The target is an archaeal TATA-box-binding protein, which recognizes promoter DNA at the start of transcription. The site is a broad face made mostly of β-strands, with nonpolar side chains around a few polar ones, and phenylalanines and lysines toward its edges.

Target sequence: MTDVEIKIENIVASATLGKSLELKQVAPALEGVEYNVENFPGLVYKLKEPKTAALIFGSGKLVCTGAKSIEDSKKAIHIAVDKMRTLDPDIPKEFEIKIQNIVASANLGKTLNLEAVALGLENTEYEPEQFPGLVYRLGDPKVVLLLFGSGKVVCTGAKSFDDAKLGVAKTRERLEELDLI

The starting design is a 68-residue minibinder that lays two helices and their connecting loop against this face.

Starting sequence: NPEEEFSELLNELTIAAFKKAAKKNGGVIDDKMWDIFRELLTYALAKFYSYGDDLEKIKKYVEEYKAQ

All structures and outcomes here come from prediction, not measurement, and real binding may differ. Each round mutates the template, meaning the best design so far.

Round 1 combines Leu10 to Met, Glu39 to Lys and Leu45 to Asp, and is predicted to be strongly deleterious. In the template, Leu10 on the first helix rests against target Gln100. On the second helix, Glu39 forms a salt bridge with target Lys46, and Leu45 covers target Val12 and Thr65. The variant cannot be placed reliably on the target. Burying an aspartate and facing lysine with lysine are both plausible costs, but their effects cannot be separated.

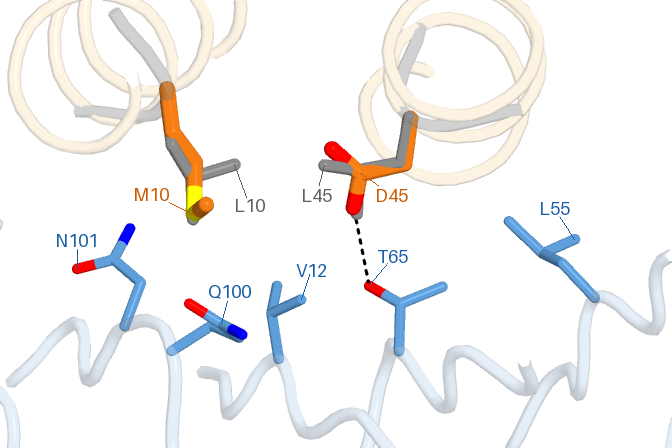
Leu45 to Asp and Leu10 to Met near target Val12, Thr65 and Gln100, with old side chains in gray, new ones in orange and target residues in blue. In every panel, a dashed line is a polar contact in that particular model; the description keeps to bonds found in a majority of the models.

Round 2 makes Lys19 to Trp, Leu41 to Glu and Tyr43 to Phe, with a strongly deleterious predicted result. Lys19, on the first helix, lies against target Phe131, and tryptophan extends that contact to Pro132, Gly133, Leu146 and Phe148. On the second helix, Leu41 only grazes the target, whereas Glu41 hydrogen bonds to its Asn10 and Thr65. Phe43 trades the tyrosine's hydrogen bonds to target Glu34 and Lys46 for packing on Val37.

Elsewhere, binder Thr14 takes over from Asn11 in bonding to target Asn101, while binder Phe18 and Phe37 lose target Phe131 and Val103, respectively. The new contacts may come at the expense of the existing fit.

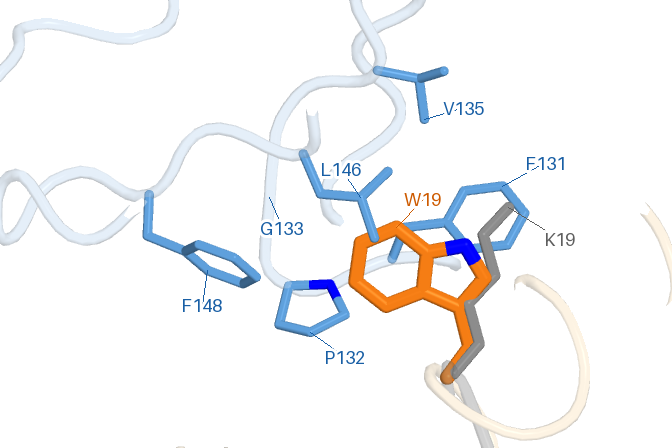
Lys19 to Trp beside target Phe131, Pro132, Leu146 and Phe148.

In round 3, Thr14 to Ile, Tyr43 to Arg and Leu45 to Ala are together predicted to be strongly deleterious, and no dependable binding arrangement emerges. Thr14, on the first helix, ordinarily just brushes target Asn101 and Val103. Isoleucine could crowd that spot, arginine removes the tyrosine's ring and hydroxyl, and alanine could leave a hollow over target Val12 and Thr65. The round does not single out a cause.

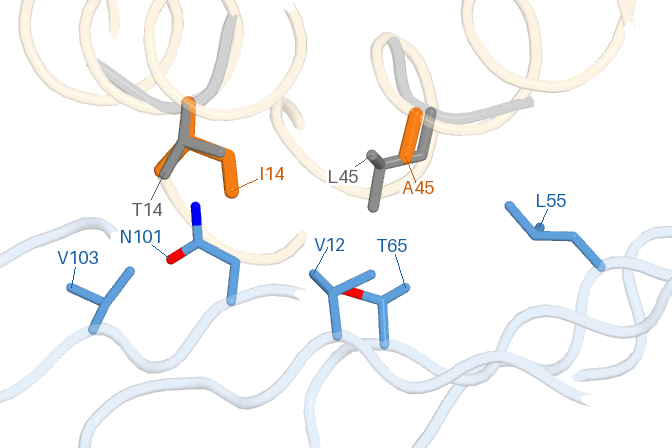
Thr14 to Ile and Leu45 to Ala, overlaid on the template's pose, near target Val12, Thr65, Asn101 and Val103.

Round 4 changes only Phe37 to Asp, which is predicted to be strongly deleterious. From the second helix, the phenylalanine covers target Asn10 and Val103, while aspartate hardly reaches Asn10. Binder Thr14 again gains a hydrogen bond to target Asn101, but this does not compensate. The likely cost is replacing a large nonpolar surface with a short, charged group that prefers water.

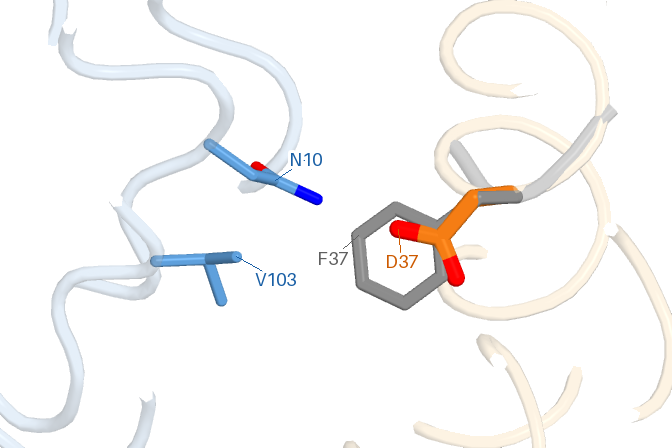
Phe37 to Asp beside target Asn10 and Val103.

Round 5 brings together Ala22 to Tyr, Tyr43 to Arg and Tyr49 to Phe, and the set is predicted to be beneficial. On the first helix, Ala22 scarcely reaches target Phe131, but tyrosine lies against Phe131, Pro132 and Phe148, ring-shaped partners well suited to an aromatic side chain. Arg43 keeps no lasting target contact. Phe49, on the second helix, retains the tyrosine's packing on target Phe57, Lys61 and Val63.

Binder Ile15 also gains contact with target Thr156, and Ile29 with target Lys152, while binder Ser50 leaves target Pro41. The added packing at position 22 is an attractive explanation, though it is not isolated here. All three mutations enter the template.

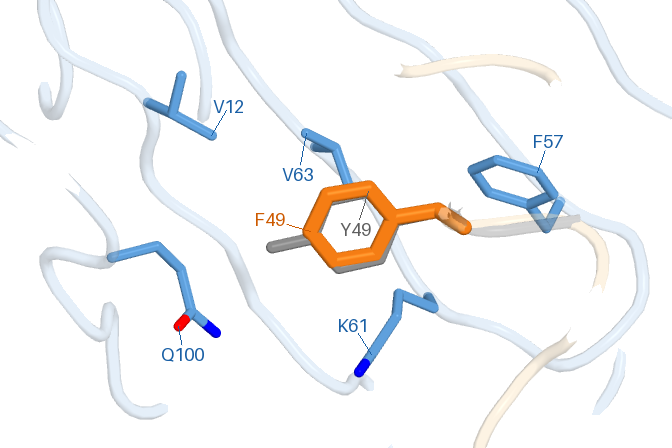
Tyr49 to Phe among target Phe57, Lys61 and Val63.

For round 6, Tyr51 to Phe is predicted to be beneficial and is carried forward. Neither side chain at this second-helix position makes steady contact with the target, so the interface does not explain the gain. Removing the hydroxyl might improve the binder's own packing.

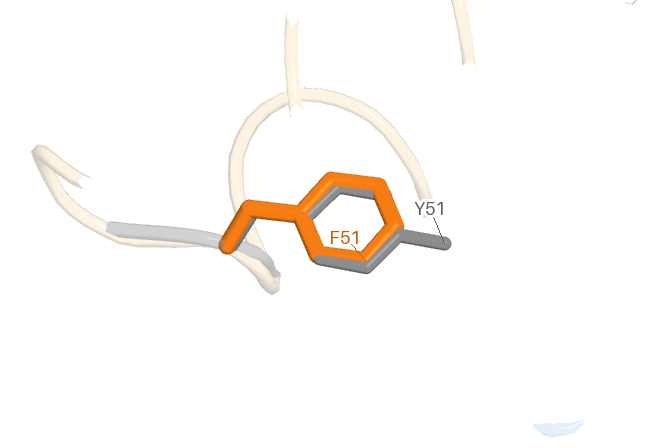
Tyr51 to Phe, with no target residue near enough to be drawn.

Lys19 to Met, in round 7, is predicted to be strongly deleterious. The lysine lies along target Phe131, whereas the variant has no well-defined position on the target. Methionine keeps a long, flexible chain but lacks the charge. Tryptophan here was also part of a deleterious set, so the charged tip may matter, perhaps through attraction to the aromatic ring.

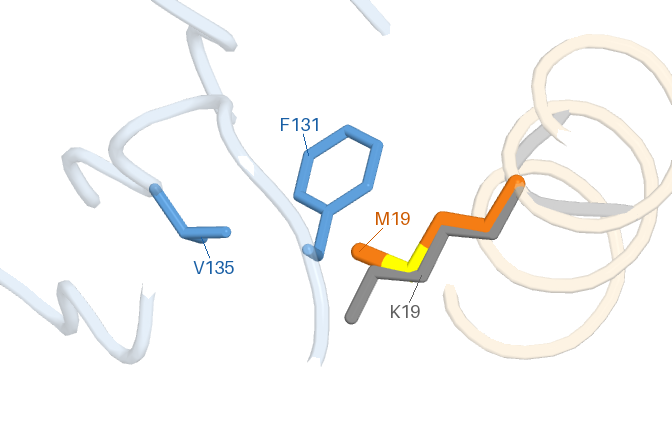
Lys19 to Met, overlaid on the template's pose, near target Phe131 and Val135.

Round 8 tests Tyr22 to Phe, and the predicted effect is strongly deleterious. The ring still meets target Phe131, Pro132 and Phe148, and the only contact lost is between binder Ile15 and target Thr156. The hydroxyl appears to matter, although it has no identified partner on the target and the contacts do little to explain so large a drop.

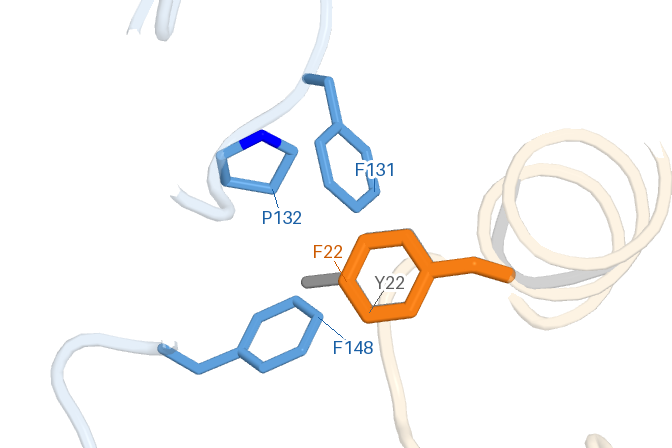
Tyr22 to Phe against target Phe131, Pro132 and Phe148.

In round 9, Glu3 to Arg is predicted to be strongly deleterious. Near the start of the first helix, Glu3 forms a salt bridge with target Lys98. With arginine, the binder adopts a different pose, and the new positive charge sits near target Lys7. Reversing a charge beside this lysine-rich surface probably replaces attraction with repulsion.

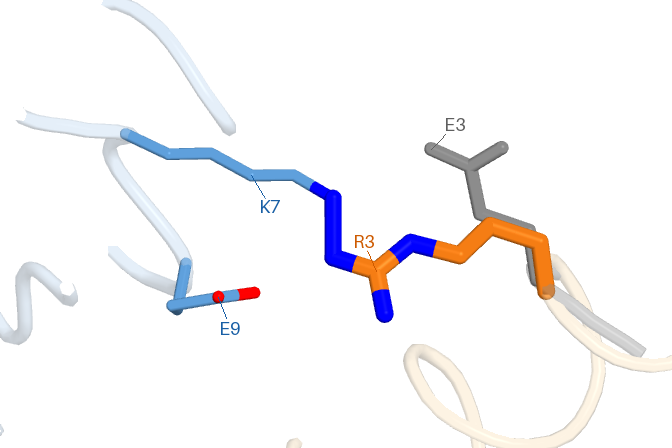
Glu3 to Arg near target Lys7 and Glu9, with the old binder overlaid on the new pose.

Round 10, Glu12 to Met, is predicted to be beneficial, and Met12 joins the template. On the first helix, the glutamate forms a salt bridge with target Arg137, while methionine has no persistent target contact. That loss does not explain an improvement. An exposed salt bridge may be worth little in competition with water, and methionine is well suited to a helix.

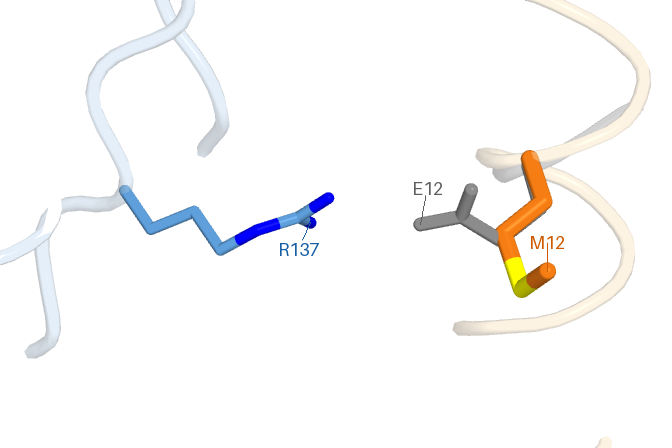
Glu12 to Met near target Arg137.

The mutation in round 11 is Trp34 to Ser, predicted to be strongly deleterious. From the second helix, tryptophan spans target Glu9, Val103 and Val154, whereas serine offers just a hydrogen bond to Glu9. Binder Phe18 loses target Phe131, and binder Ile29 and Arg38 lose hydrogen bonds involving backbone atoms. Binder Thr14 bonds to target Asn101, and Asp35 pairs with target Lys51, which also lies close to the like-charged binder Arg38. Such widespread changes suggest that the large ring helps seat the whole binder.

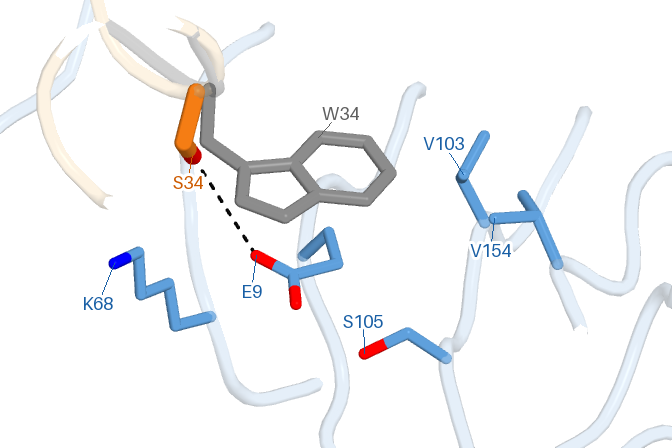
Trp34 to Ser near target Glu9, Val103 and Val154.

Round 12 makes Tyr22 to Glu, which is predicted to be deleterious. Glutamate still touches target Pro132 but gives up Phe131 and Phe148, and binder Ile29 no longer packs against target Lys152. Lost aromatic contact cannot be the whole story, because phenylalanine keeps it and fares worse. The position may favor both a ring and a polar tip, which tyrosine supplies together.

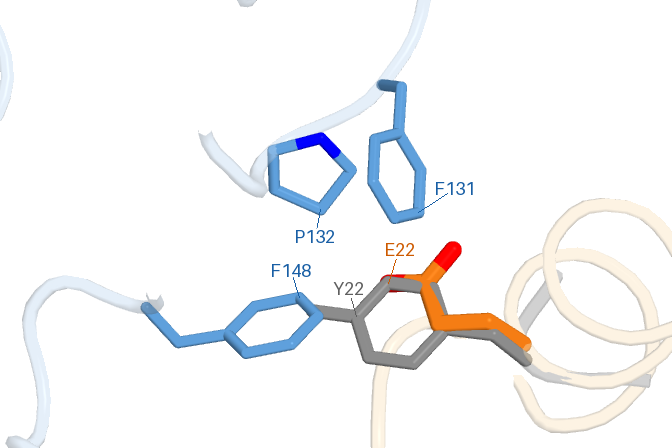
Tyr22 to Glu beside target Phe131, Pro132 and Phe148.

In round 13, the prediction for Thr14 to Glu is strongly deleterious. Threonine sits lightly against target Asn101 and Val103, yet replacing it leaves no credible placement for the binder. Together with the isoleucine variant in round 3, this suggests little room for a larger side chain, and glutamate may add the cost of a buried charge.

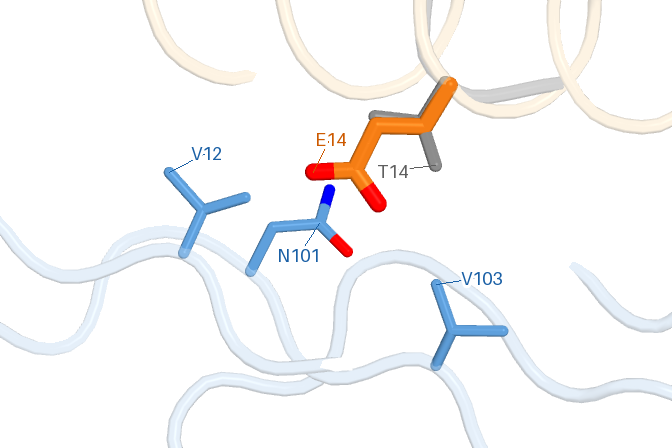
Thr14 to Glu, overlaid on the template's pose, near target Val12, Asn101 and Val103.

Arg38 to Gln, in round 14, is predicted to be strongly deleterious. This second-helix arginine holds target Glu9 by both a salt bridge and a hydrogen bond to its backbone, despite the nearby positive charge of target Lys68. Glutamine bonds to target Thr65 instead, the binder shifts, and binder Thr42 loses its packing on Thr65. The grip on Glu9 seems to outweigh any repulsion from Lys68.

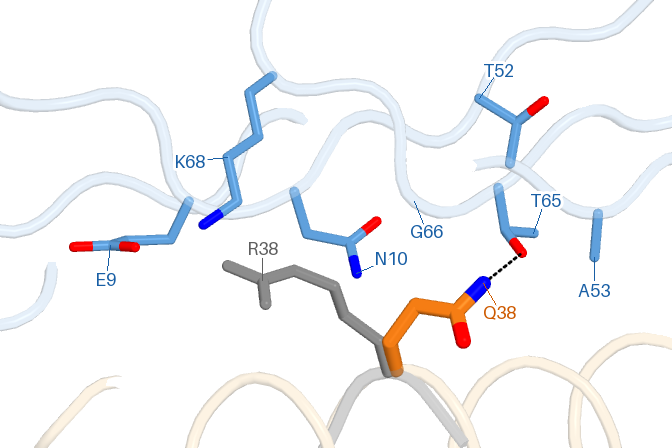
Arg38 to Gln near target Glu9, Thr65 and Lys68.

Round 15 returns Phe49 to Tyr and is predicted to be neutral, so the template keeps phenylalanine. Both rings pack against target Phe57, Lys61 and Val63, and the hydroxyl makes little apparent difference. This suggests that the gain in round 5 comes from position 22, position 43 or both.

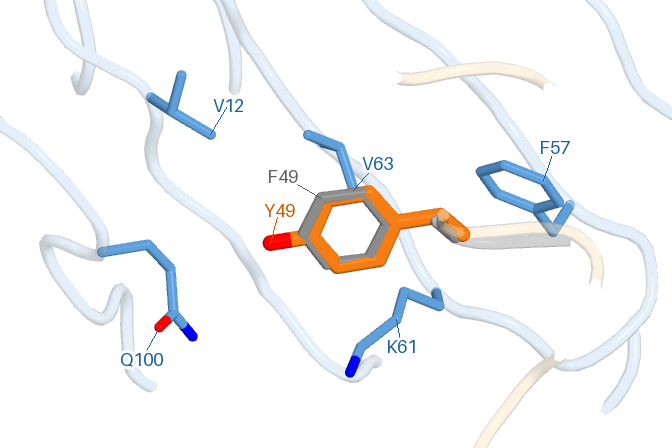
Phe49 to Tyr among target Phe57, Lys61 and Val63.

Round 16 combines Glu4 to Asp, Ile29 to Asn and Arg43 to Phe, and is predicted to be strongly deleterious. On the first helix, Asp4 loses the glutamate's faint contact with target Lys142. In the connecting loop, Asn29 preserves the backbone hydrogen bond and packing with target Lys152, but loses the isoleucine's contact with Phe148. Neither residue at position 43 steadily engages the target. Uncovering Phe148 is the most visible cost, although the other mutations could contribute.

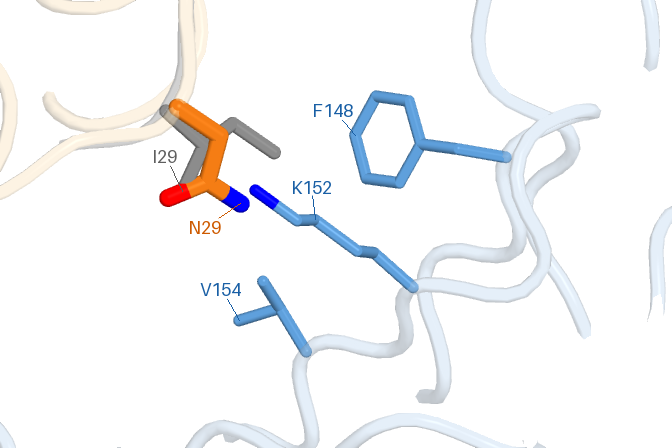
Ile29 to Asn near target Phe148, Lys152 and Val154.

In round 17, Glu39 to Arg is predicted to be strongly deleterious. In this template the glutamate only skims target Lys46, and arginine finds no stable partner. So small a contact change hardly explains the result, but charge acts at a distance. Repulsion from Lys46 would also fit the lysine variant in round 1.

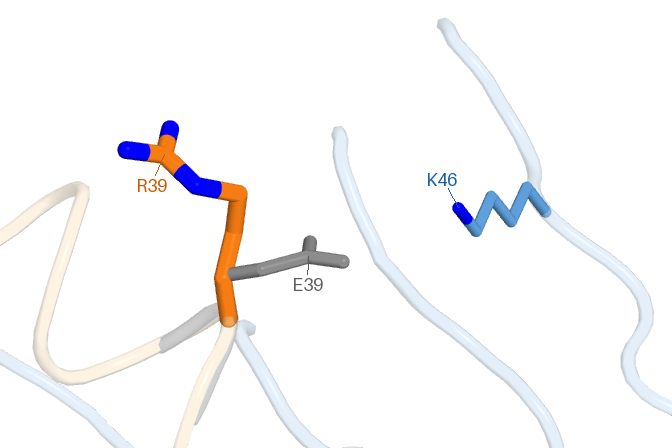
Glu39 to Arg near target Lys46.

The best design overall is the template from round 10, carrying Glu12 to Met, Ala22 to Tyr, Tyr43 to Arg, Tyr49 to Phe and Tyr51 to Phe. It is predicted to be much better than the start, with a confidently modelled interface.

Final sequence: NPEEEFSELLNMLTIAAFKKAYKKNGGVIDDKMWDIFRELLTRALAKFFSFGDDLEKIKKYVEEYKAQ

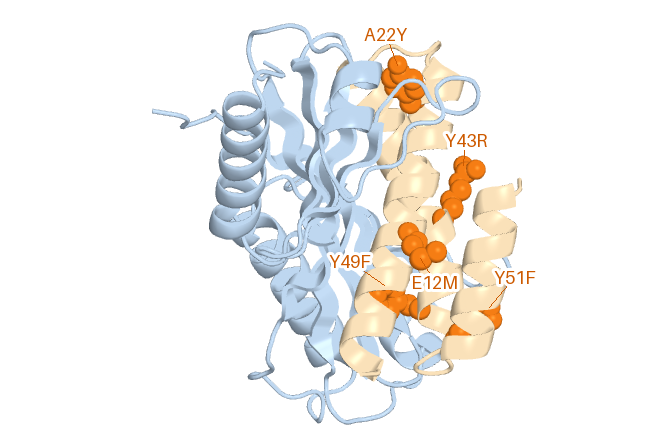
The final complex, with the target in pale blue, the binder in pale orange and the side chains that differ from the start as orange spheres.

For this target, the predictions favor large nonpolar side chains across the strands. Binder Trp34 and Phe37 cover the area around target Val103, Leu45 covers target Val12 and Thr65, and either Phe or Tyr at position 49 meets target Phe57. Around target Phe131 and Phe148, the preferred group is binder Phe18, Lys19, Tyr22 and Ile29, with lysine favored over methionine at 19 and tyrosine over phenylalanine at 22. Phe18 is supported only by its contacts, and Ile29 and Leu45 are tested only in combinations.

The favored polar features are binder Arg38 against target Glu9, a small threonine at 14, and glutamates at 3 and 39. Binder Asn11, bonded to target Asn101, Thr156 and Gly157, and Asp31, paired with target Lys7, also carry the modelled interface, though neither is mutated. Methionine at 12 and phenylalanine at 51 are preferred without steady target contact. The predictions argue against replacing the central aromatics with small polar residues, enlarging position 14, putting positive charge at 3 or 39, and trading established packing for new hydrogen bonds.